Nanobody substitutions against protein DltD

Target, DltD from Bacillaceae (possibly a single domain): MIDIISESAESQLVHHYCLLTQNNRYDLSIAFSSHFYGKSMVTSIQSSKMALLCLEDIHSEHYWAPKLGIADEDISEIQTFFSMVLQSKHICEL

Starting nanobody: QVQLVESGGGSVQAGGSLRLSCAASGSTSSIVLMGWYRQAPGKQRELVAAIINGRLLVYADFVKGRFTISRDNAKNTVYLQMNSLKPEDTAVYYCKADTKRSGGKLSFISYWGQGTQVTVSS

The target site combines a strand and adjoining loop, His16 to Thr21, with a helical surface from Glu73 to Met84. Arg25, Leu55, Glu56, Ile58 and His59 also border it. All substitutions are in the nanobody, which is numbered sequentially rather than by an antibody scheme. Structures and effects alike come from comparing computed models, and none is measured. The starting nanobody is the first running best.

(1) Problem: Lys105 in CDR3 has no stable contact with the target. What does p.Lys105Pro do? Solution: It is expected to reduce affinity and is dropped. Proline makes no stable contact either, although nanobody Ile52 now reaches target Met84. Its ring may restrict the loop unfavorably.

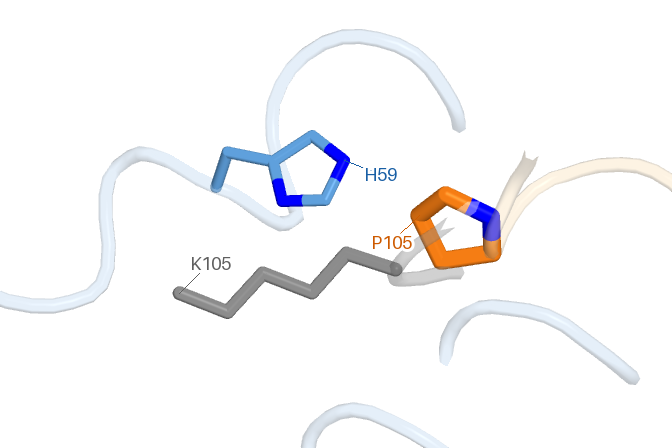
Close-up of p.Lys105Pro with target His59, showing the old side chain in gray, the new in orange and the target in blue. Here and below, any dashes link polar atoms that lie close in one sampled model; a bond that most other predictions lack is treated as absent in the text.

(2) Problem: Leu56 in CDR2 nestles against target Leu19, Leu20, Thr21, Glu77 and Ile78. How does p.Leu56Ile fare? Solution: A large reduction in affinity is expected, so leucine stays. No reliable binding arrangement emerges. Isoleucine is the same size but branches nearer the backbone, which suggests that shape matters between strand and helix.

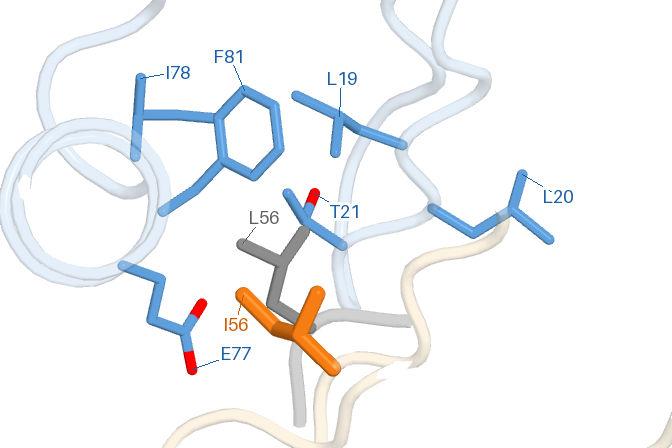
p.Leu56Ile with target Leu19, Leu20, Thr21, Glu77, Ile78 and Phe81.

(3) Problem: Ser107 in CDR3 lacks a lasting target contact. What follows from p.Ser107Asp? Solution: Affinity is expected to stay about level, and serine remains. Aspartate also finds no partner. Nanobody Arg55 and Phe108 gain packing on target Glu77 and Met84, respectively, while Leu56 loses target Leu20 and Thr21. These shifts may cancel.

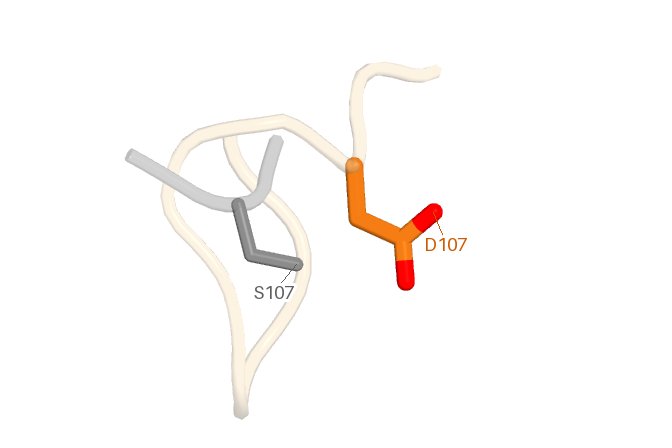
p.Ser107Asp, with no target residue near enough to draw.

(4) Problem: Tyr59 in CDR2 forms a backbone-to-backbone hydrogen bond with target Cys18 and rests on target Leu20. What about p.Tyr59Gln? Solution: This mutant is expected to reduce affinity greatly and is discarded. Its placement becomes uncertain. Glutamine offers the same backbone groups, so the likely loss is the aromatic ring covering Leu20.

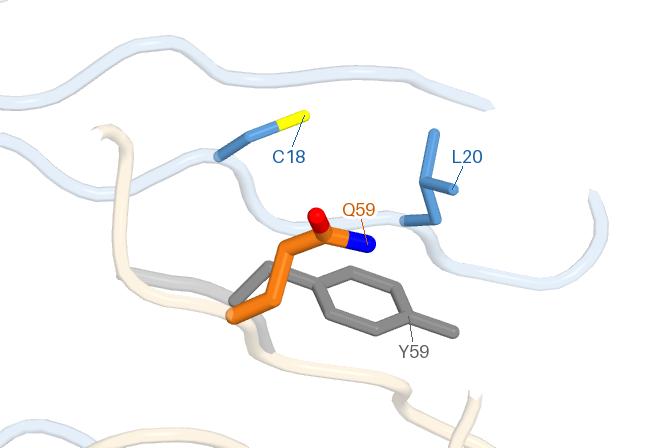
p.Tyr59Gln with target Cys18 and Leu20.

(5) Problem: Leu56 touches target Leu19 to Thr21 on one side and Glu77 and Ile78 on the other. What does p.Leu56Trp do? Solution: Expected affinity falls sharply, and the running best stands. The mutant has no dependable fit, probably because the broad indole cannot occupy a space suited to leucine.

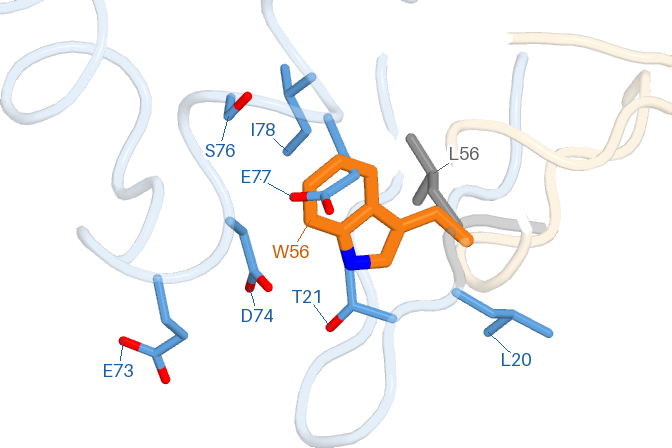
p.Leu56Trp laid onto the earlier design's pose, with target Leu20, Thr21, Glu73, Asp74, Ser76, Glu77 and Ile78.

(6) Problem: With Leu56 in those same contacts, how does p.Leu56Phe compare? Solution: It is expected to reduce affinity severely and is not kept. The model cannot place it with confidence. A flat ring apparently cannot reproduce leucine's fit, however hydrophobic it is.

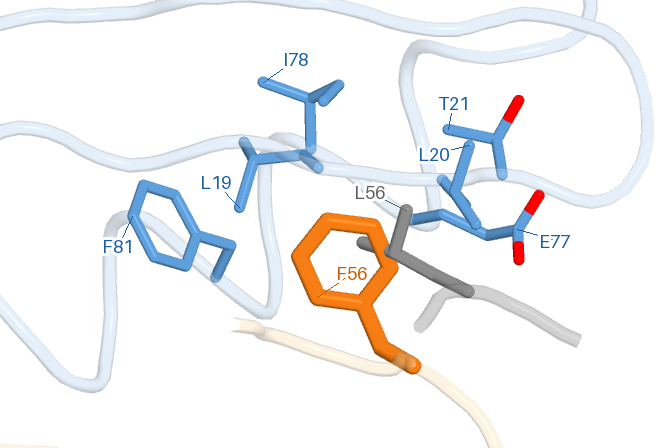
p.Leu56Phe with target Leu19, Leu20, Thr21, Glu77, Ile78 and Phe81.

(7) Problem: Leu33 in CDR1 lies against target Met84. What is the effect of p.Leu33Met? Solution: It is expected to enhance affinity, and the mutant becomes the running best. Met33 keeps that contact and nanobody Ile52 joins it on Met84, while Leu56 loses target Thr21. The flexible, unbranched side chain may let this nonpolar cluster settle more closely.

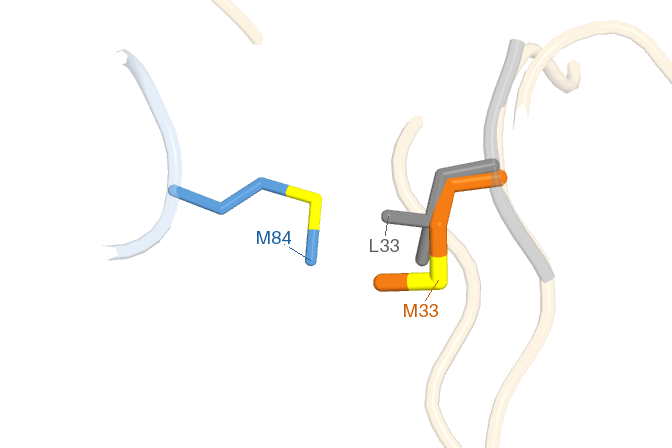
p.Leu33Met with target Met84.

(8) Problem: Leu57 in CDR2 shares a backbone hydrogen bond with target Leu20. How does p.Leu57Val fare? Solution: A large drop in affinity is expected, so Leu57 stays. Valine preserves the bond, and nanobody Phe108 gains packing on target Ser83. The contacts do not explain the loss.

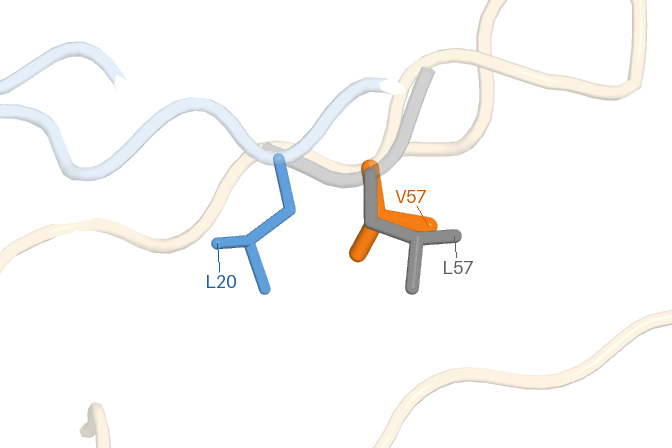
p.Leu57Val with target Leu20.

(9) Problem: Phe108 in CDR3 only grazes target Thr80 and Ser83. What does p.Phe108Leu do? Solution: Enhanced affinity is expected, and Leu108 joins Met33 in the running best. Leucine brushes the same pair, while nanobody Ile52 gains packing on target Glu77. A smaller side chain may ease the approach to the helix, though the evidence is indirect.

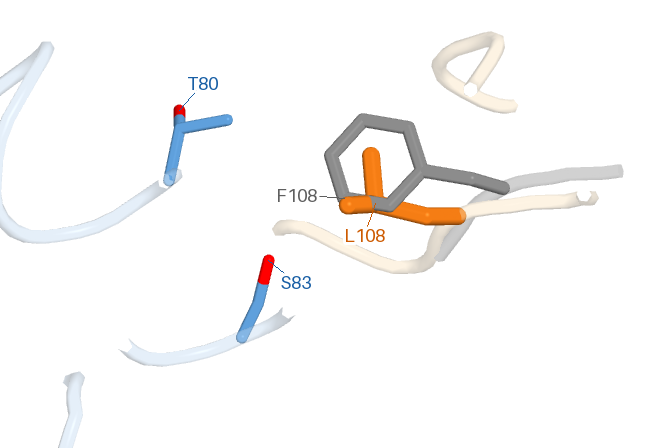
p.Phe108Leu with target Thr80 and Ser83.

(10) Problem: Leu56 now contacts target Leu19, Leu20, Thr21, Glu77 and Ile78. What does p.Leu56Ile do in this background? Solution: Again it is expected to reduce affinity greatly and is dropped. No credible arrangement is found, suggesting that the shape requirement persists alongside Met33 and Leu108.

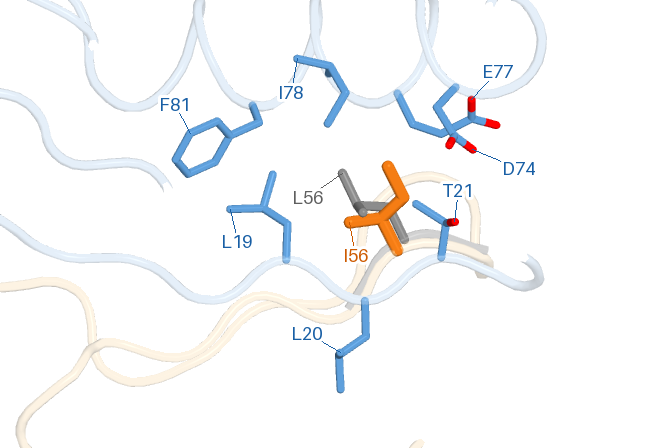
p.Leu56Ile with target Leu19, Leu20, Thr21, Asp74, Glu77, Ile78 and Phe81.

(11) Problem: Arg55 in CDR2 forms salt bridges with target Asp74 and Glu77, packs against Glu77 and hydrogen-bonds to the target Glu73 backbone. What follows from p.Arg55Asn? Solution: Expected affinity is much reduced, and arginine is retained. Asparagine packs against and hydrogen-bonds to Glu77 alone. Being short and neutral, it probably cannot serve the whole acidic patch.

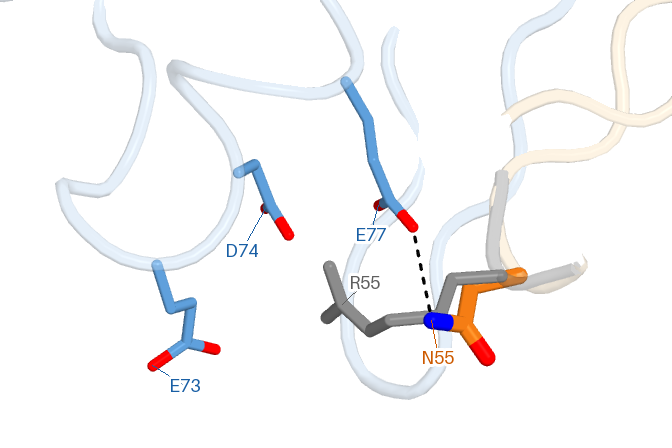
p.Arg55Asn with target Glu73, Asp74 and Glu77.

(12) Problem: Val32 in CDR1 makes glancing contact with target Thr80. How does p.Val32Thr compare? Solution: It is expected to reduce affinity steeply, so valine remains. The mutant cannot be positioned reliably. So light a contact does not account for this, but replacing a methyl with a hydroxyl might disturb the nanobody's own packing.

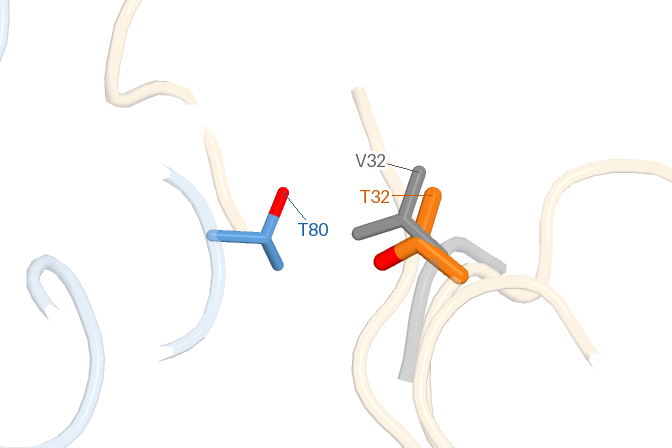
p.Val32Thr with target Thr80.

(13) Problem: Lys100 in CDR3 has no persistent target partner. What does p.Lys100Glu do? Solution: The charge reversal is expected to enhance affinity and enters the running best. Glu100 has no steady partner either, but nanobody Lys105 now packs against target Gln79 and Thr80, and Leu106 against target Leu55. The substitution may act by repositioning CDR3.

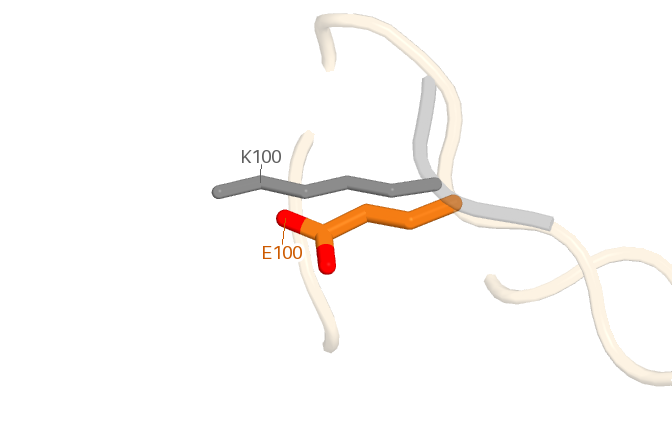
p.Lys100Glu, with no target residue near enough to draw.

(14) Problem: Leu56 still meets target Leu19 to Thr21, Glu77 and Ile78. How does p.Leu56Phe fare now? Solution: A large reduction in affinity is expected once more, and the running best is unchanged. Placement is again unreliable, consistent with a ring fitting this space poorly.

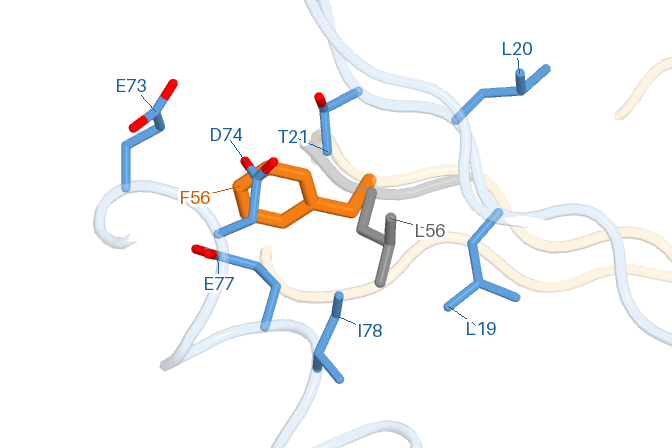
p.Leu56Phe laid onto the earlier design's pose, with target Leu19, Leu20, Thr21, Glu73, Asp74, Glu77 and Ile78.

(15) Problem: Leu57 pairs its backbone with that of target Leu20. What is the effect of p.Leu57Asp? Solution: The mutant is expected to reduce affinity greatly and is set aside. It adopts no trustworthy arrangement. Since valine also fares badly, leucine's longer nonpolar side chain may support this stretch of CDR2.

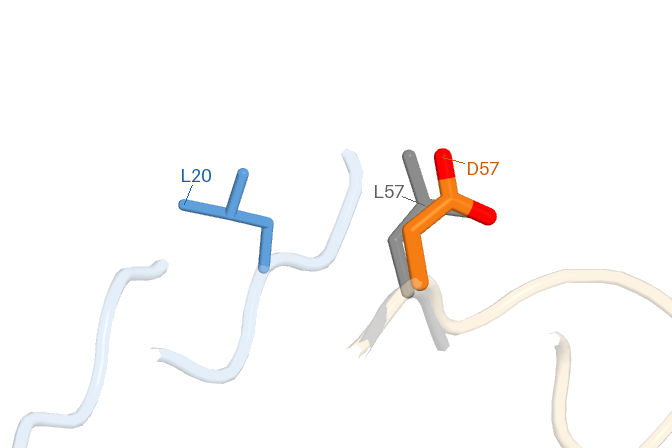
p.Leu57Asp laid onto the earlier design's pose, with target Leu20.

(16) Problem: Leu108 lightly brushes target Thr80 and Ser83. What does the reversion p.Leu108Phe do? Solution: Reduced affinity is expected, so leucine stays. Phenylalanine grazes the same pair, and nanobody Leu106 gains target Gln79. However, nanobody Leu56, Lys64 and Lys105 lose target Thr21, Cys18 and Gln79, respectively. The ring may shift how the nanobody sits.

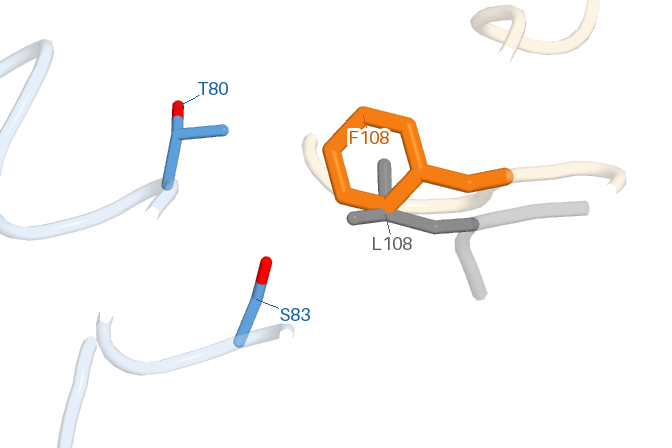
p.Leu108Phe with target Thr80 and Ser83.

The best design overall carries p.Leu33Met, p.Lys100Glu and p.Phe108Leu. Its interface is modelled with confidence, and it is expected to have much higher affinity than the starting nanobody.

Final nanobody: QVQLVESGGGSVQAGGSLRLSCAASGSTSSIVMMGWYRQAPGKQRELVAAIINGRLLVYADFVKGRFTISRDNAKNTVYLQMNSLKPEDTAVYYCKADTERSGGKLSLISYWGQGTQVTVSS

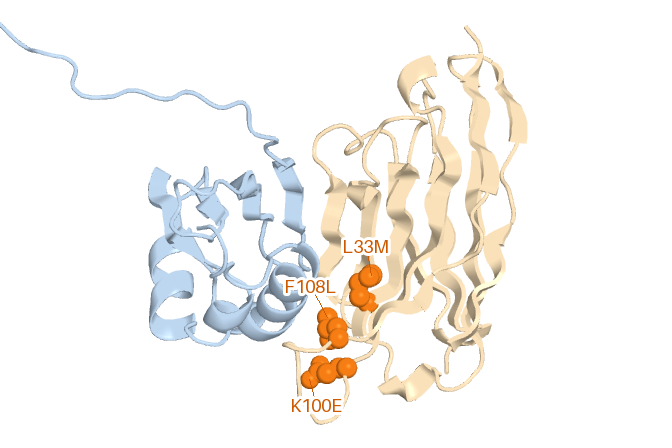
The whole final complex, with the target pale blue, the nanobody pale orange and side chains that differ from the start as orange spheres.

Against this target, the predictions favor an interface built around CDR2. Nanobody Leu57, Tyr59 and framework Asp61 pair their backbones with target Leu20, Cys18 and His16. Position 56 favors leucine between strand and helix, position 57 leucine, and position 59 an aromatic ring over target Leu20. Position 55 favors arginine's reach and positive charge beside target Asp74 and Glu77.

Around this core, the models favor flexible methionine at 33 against target Met84, valine at 32, the smaller leucine at 108 and glutamate at 100, the last two probably acting indirectly. They argue against isoleucine or aromatic rings at 56, valine or aspartate at 57, asparagine at 55, glutamine at 59, threonine at 32 and proline at 105.